Scientist: The target is U-scoloptoxin(16)-Er6a from Ethmostigmus rubripes: WLSIGKIAIKDGKCDPKNGNLYAIGEKWYNDEDCFEITCIQGDKGSVAQQVASCPVHAVKPGCELVFPGGTYPKCCPYYECPNS

The starting nanobody, numbered sequentially along its chain, is: QVQLQESGGGLVQPGGSLRLSCAASGFNLGYSYMSWVRQAPGEGREWVSSIIWFDGITYYADSVKGRFTIARDNVKNTLYLLMDSLKSDDTAVYYCAKARRPSPDVRAFKYWGQGTQVTVSS

Here is the predicted structure of the unmutated complex.
């Protein structure tokens, strides 16, 4: 899923308040919640953030829910079902 | 330190309404998948509704679609559950929860509030 929204700006760059500034086109990641964020061109010479999130799947109770490591999209959860 | 605190539960008659609140702090809500989960007496935990905080996309369990509304307030860092047309089988402790990843599966939930009791009785 992709969404676009406002973000703080500092020195013409995206400021996600994580100790870094990001130029347009640069990406960063929220590891715990598996988000990829991209600094993009905003309105009137400003900046915006494009936020990518994992797809939301229906629950599969008979399957193991796996939380892989890594960054988006590799960290997105998936189901491993028995007898596959 | 993630903190979630529910409020707004109470006793209500069938067909009535309640609004639950969850005050959230200690993490970046803008990159979060926030949920309501309920547990009826003697039952497992049941996912109720979720919101992707950033864009406001919402998800509902079939049992509550059309009756419950999840909402957020970015200024107050507060999650809401607006419950209408309440039924006796909505009686449960309602928890505000933060998932490890965007998922309606309760096995994905890492952080939980203390819960607020909702009782629907005639």
């Amino acid at each position: 899923w992709l969404s676009i929204g406002k973000i703080a700006i500092k020195d013409g760059k995206c400021d996600p308040k994580n100790g870094n500034l990001y130029a347009i086109g640069e990406k960063w990641y929220n590891d715990e919640d598996c988000f990829e964020i991209t600094c993009i061109q905003g309105d009137k010479g400003s900046v915006a953030q494009q936020v990518a999130s994992c797809p939301v799947h229906a629950v599969k109770p008979g399957c193991e829910l796996v939380f892989p490591g890594g960054t988006y999209p590799k960290c997105c959860p998936y189901y491993e079902c028995p007898n596959s | 330190q993630v903190q979630l605190q529910e409020s707004g539960g109470g006793l209500v008659q069938p067909g009535g309404s309640l609004r639950l609140s969850c005050a959230a702090s200690g993490f970046n809500l803008g990159y979060s998948y926030m949920s309501w989960v309920r547990q009826a007496p003697g039952e497992g935990r049941e996912w109720v509704s979720s919101i992707i905080w950033f864009d406001g996309i919402t998800y509902y369990a079939d049992s509550v679609k059309g009756r419950f509304t999840i909402a957020r307030d970015n200024v107050k860092n507060t999650l809401y559950l607006l419950m209408d047309s309440l039924k006796s089988d909505d009686t449960a402790v309602y928890y505000c929860a933060k998932a490890r990843r965007p998922s309606p599966d309760v096995r994905a939930f890492k952080y939980w509030g203390q819960g607020t009791q909702v009782t629907v009785s005639s």

All structures and outcomes here are computed predictions, untested by experiment.

What does R107L do in the binder's CDR3?

Colleague: The mutant is predicted to bind worse. Arg107 hydrogen-bonds to the backbone of target Lys60 and Cys63 and rests against Leu65. Leucine's side chain cannot donate hydrogen bonds and finds no lasting contact, which probably explains the loss.

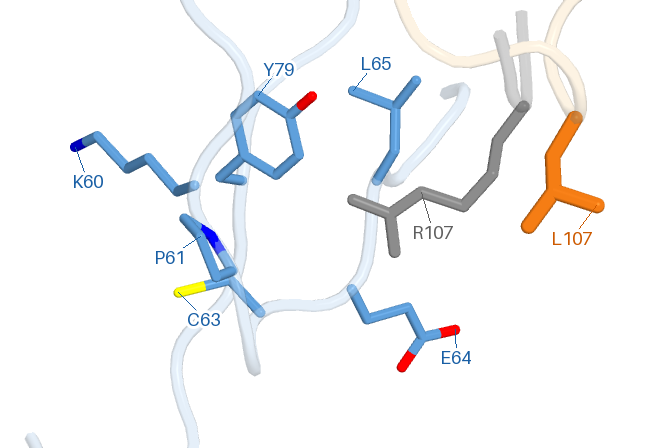
R107L is shown near target Lys60, Cys63 and Leu65, with the old side chain gray, the new one orange and target residues blue. Here and below, any dashes link polar atoms that lie close in one sampled model; the text follows the consensus of the predictions, so the two can differ.

Scientist: What about combining Y33F in CDR1, I52L in CDR2 and P104L in CDR3?

Colleague: The modelled interface improves, making this the incumbent. Leu52 sits against target Phe35, which isoleucine only grazes. Phe33 and Leu104 both retain contact with target Val56, though Leu104 gives up Val59. A closer hydrophobic fit may help, but no single substitution can take the credit.

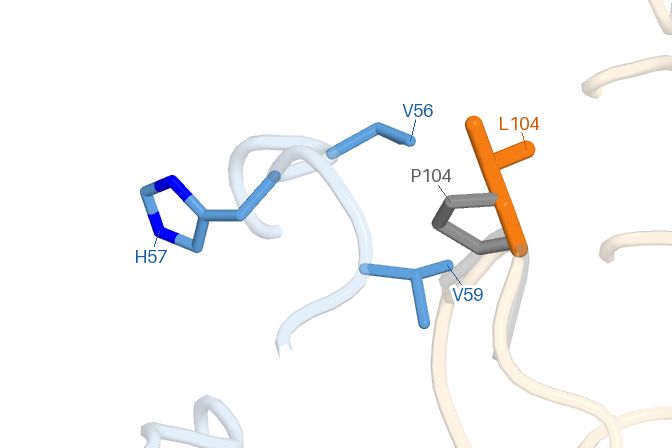
P104L is shown beside target Val56, His57 and Val59.

Scientist: How does F54I in CDR2 fare with R101K and R107E in CDR3?

Colleague: It is a far poorer predicted binder. The mutant has no reliable placement on the target, so its contacts cannot be read. In the incumbent, both arginines donate hydrogen bonds to the target backbone. Lysine offers a different geometry and glutamate's side chain cannot donate, so these are plausible causes.

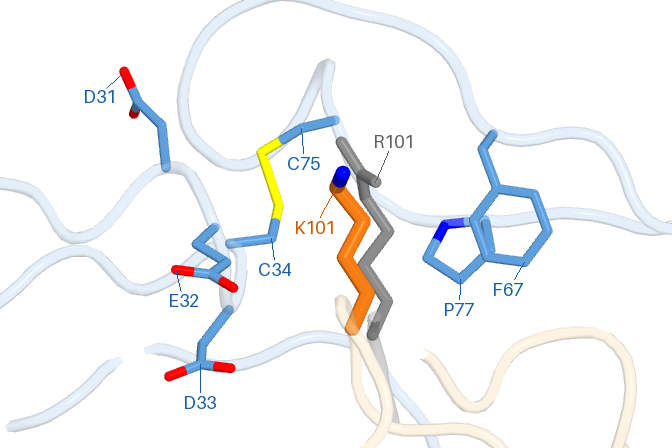
R101K is shown among target Glu32, Phe67, Cys75 and Pro77.

Scientist: And I57K, in CDR2?

Colleague: The modelled interface deteriorates. Either side chain touches target Trp1, but elsewhere binder Phe33 loses target Val56, and binder Arg107 loses its bond to target Lys60. The local contact does not explain the result.

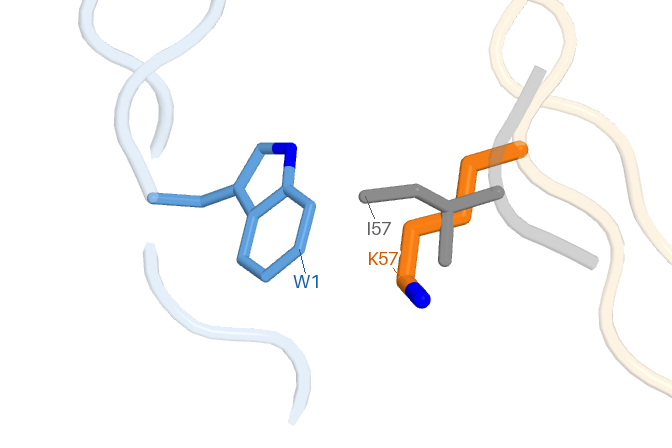
I57K is shown next to target Trp1.

Scientist: What happens with R101V in CDR3?

Colleague: It is expected to be a weaker binder. Arg101 hydrogen-bonds to the backbone of target Pro68 and Cys75. Valine nestles among target Cys34, Cys54, Phe67 and Pro77, but that nonpolar contact apparently cannot replace the bonds.

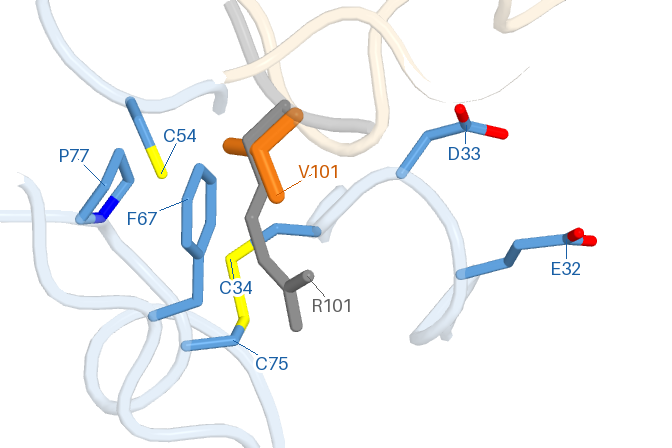
R101V is shown with target Cys34, Cys54, Phe67, Cys75 and Pro77.

Scientist: What does G30D do in CDR1?

Colleague: This mutant is predicted to bind better and becomes the incumbent. Glycine has no stable contact, whereas Asp30 hydrogen-bonds to Gln49 on a target strand. Binder Asn28 also gains a bond to the backbone of target Pro16. A short acceptor suits the glutamine amide and may help settle the loop.

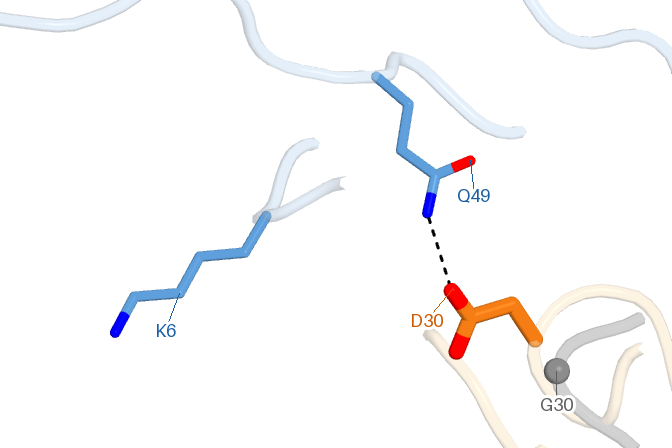
G30D is shown near target Lys6 and Gln49.

Scientist: How does I57K behave with Asp30 in place?

Colleague: Predicted binding is essentially unchanged, so Ile57 stays. Lysine again lies against target Trp1, presumably through its hydrocarbon stem, and offers no advantage in either background.

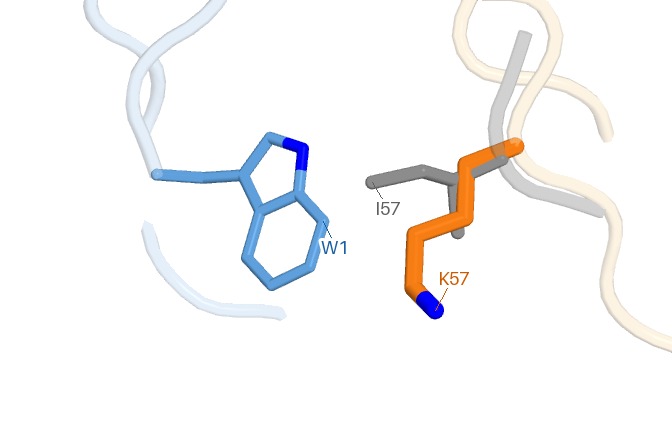
I57K is shown alongside target Trp1.

Scientist: And L52R, also in CDR2?

Colleague: That gives a poorer predicted binder. Leu52 touches target Trp1, Phe35 and Ser53, while arginine keeps only Trp1. Binder Asp30 also loses its bond to target Gln49. A long, charged side chain seems ill suited to the nonpolar surface of target Phe35.

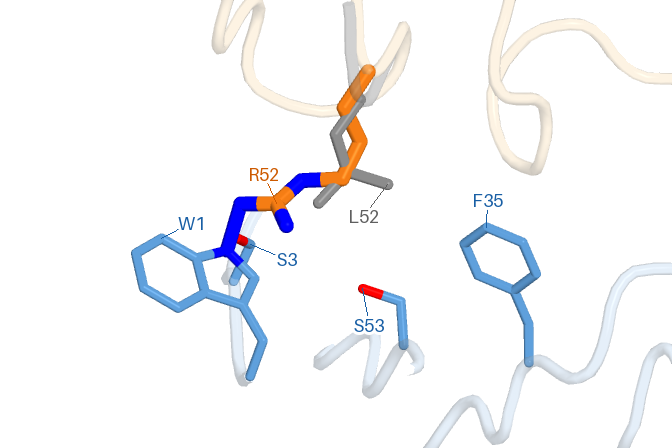
L52R is shown with target Trp1, Phe35 and Ser53.

Scientist: What about R101M in CDR3?

Colleague: The modelled interface deteriorates sharply. Methionine preserves contact with target Cys34, Phe67 and Pro77 but loses the backbone bonds to Pro68 and Cys75, and the binder's CDR1 sheds contacts too. As with valine, occupying this site seems insufficient without arginine's polar tip.

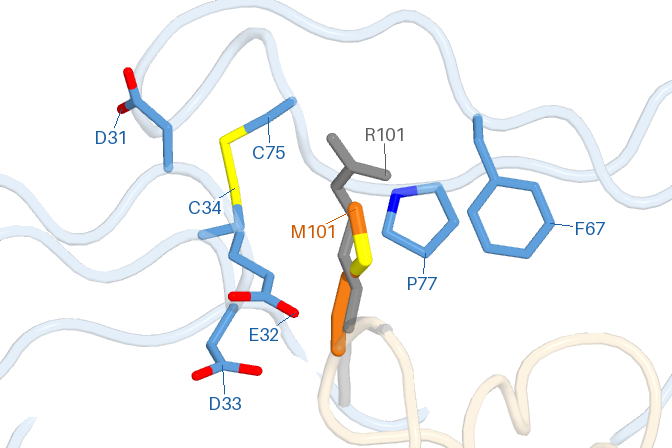
R101M is shown among target Cys34, Phe67, Cys75 and Pro77.

Scientist: How does F54I in CDR2 do alone?

Colleague: It is expected to be a stronger binder, and takes over as incumbent. Ile54 keeps phenylalanine's contacts with target Ser3, Gly5, Gln49 and Val51, dropping Ile4. The smaller, branched side chain may fit these strands more comfortably, though the contacts show no clear cause. This points suspicion at the arginine substitutions that accompany F54I in the earlier mutant, although the background differs.

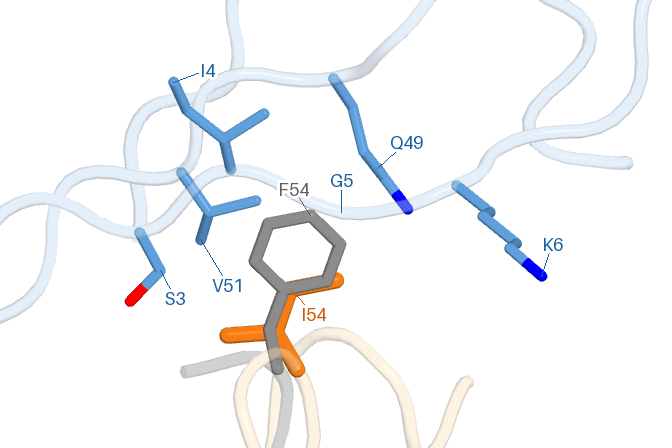
F54I is shown against target Ser3, Gly5, Gln49 and Val51.

Scientist: Suppose D30W in CDR1 comes with P102I and R107M in CDR3?

Colleague: The mutant is predicted to bind much worse. Trp30 trades the hydrogen bond to target Gln49 for contact with Lys6. Ile102 touches target Phe35 as proline does, while Met107 loses arginine's hold on target Lys60, Cys63 and Leu65. The missing hydrogen bonds probably matter, but the substitutions' effects cannot be separated.

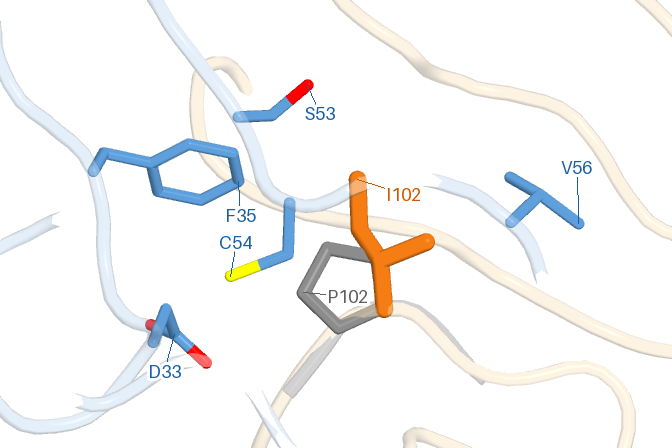
P102I is shown near target Phe35, Ser53 and Cys54.

Scientist: What does L104F change in CDR3?

Colleague: The modelled interface is about as good as before, and Leu104 remains. Both side chains meet Val56 on a target loop, and the aromatic ring picks up no new partner.

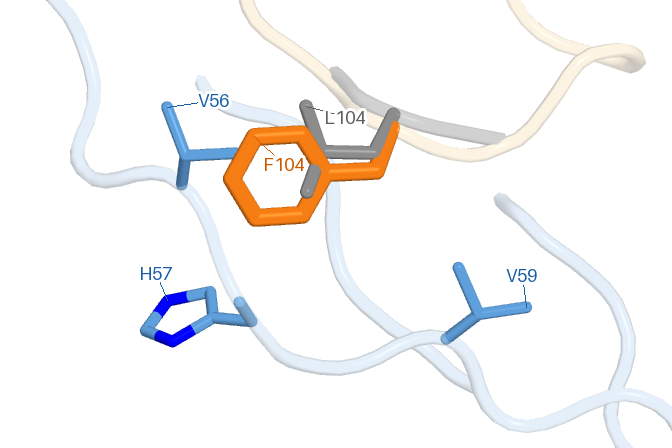
L104F is shown beside target Val56, His57 and Val59.

Scientist: And D30Q and F33M in CDR1, together with P102Y in CDR3?

Colleague: Expect a much weaker binder. Gln30 still bonds to target Gln49 and Met33 still touches target Val56, but Tyr102 meets target Ser53 instead of Phe35. Binder Leu52 loses that phenylalanine as well. Replacing a rigid proline with bulky tyrosine might disturb this patch, though that substitution is not isolated here.

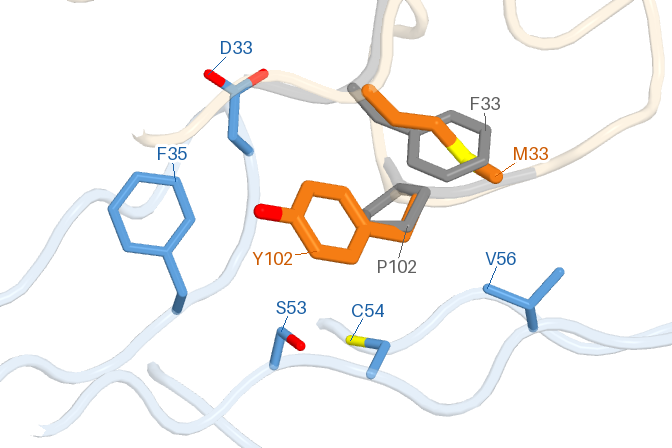
P102Y and F33M are shown with target Phe35, Ser53 and Val56.

Scientist: How about L104M in CDR3?

Colleague: Predicted binding stays about level, so the incumbent stands. Methionine contacts target Val56 just as leucine and phenylalanine do, suggesting that this position accepts various hydrophobic shapes.

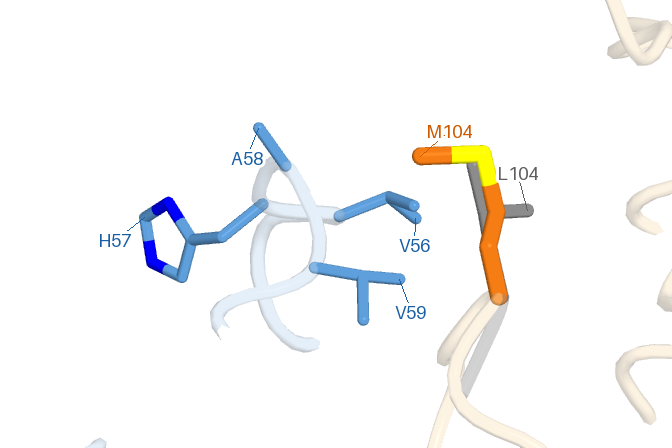
L104M is shown near target Val56, His57, Ala58 and Val59.

Scientist: What follows from S32M in CDR1 with R107V and A108L in CDR3?

Colleague: This is a far poorer predicted binder, with no dependable bound structure. In the incumbent, Ser32 only brushes target Phe35, Ala108 lies against target Phe67, and Arg107 bonds to the target backbone. Valine cannot make those bonds, and the larger side chains at 32 and 108 might crowd the interface, but the cause is uncertain.

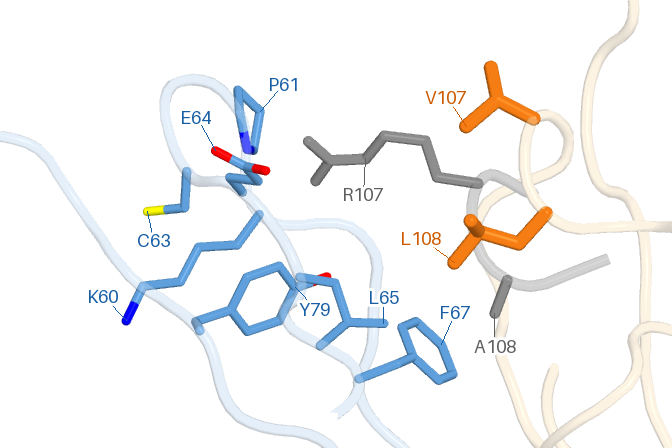
R107V and A108L are shown with target Lys60, Cys63, Leu65 and Phe67.

Scientist: Which design is best overall?

Colleague: The incumbent carrying G30D, Y33F, I52L, F54I and P104L, which is predicted to bind far better than the start. Its sequence is: QVQLQESGGGLVQPGGSLRLSCAASGFNLDYSFMSWVRQAPGEGREWVSSILWIDGITYYADSVKGRFTIARDNVKNTLYLLMDSLKSDDTAVYYCAKARRPSLDVRAFKYWGQGTQVTVSS

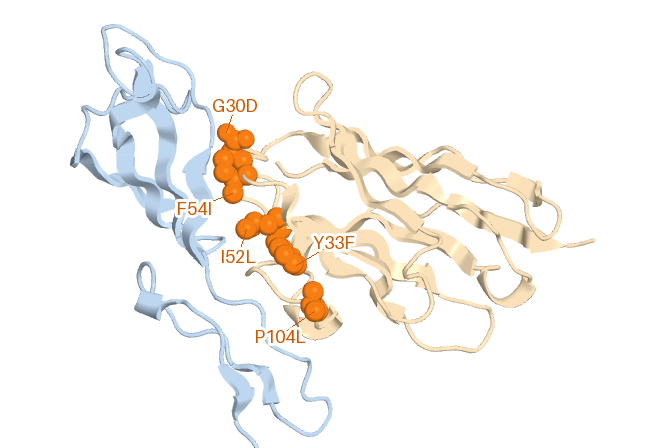
The whole final complex shows the target in pale blue and the binder in pale orange, with side chains that differ from the start as orange spheres.

Scientist: So what does this target want from a binder?

Colleague: The predictions favor arginine at binder positions 101 and 107, where it reaches the target backbone at Glu32 and Cys75, and at Lys60 and Cys63, respectively. They also favor aspartate at 30 for target Gln49, and a compact hydrophobic isoleucine at 54 near target Val51. Leucine at 52 and proline at 102 cover target Phe35, while nonpolar side chains at 33 and 104 meet target Val56, with leucine, phenylalanine and methionine about equal at 104.

Other modelled contacts come from positions never varied. Binder Tyr31 lies across target Phe35, Ile37 and Val51, binder Lys98 forms a salt bridge with target Asp33, and binder Asp55 and Asp105 hydrogen-bond to target Ser3 and Tyr79, respectively.

The predictions argue against trading either arginine's backbone bonds for hydrophobic contact, or placing arginine at binder position 52. Lysine at 57 is neutral at best.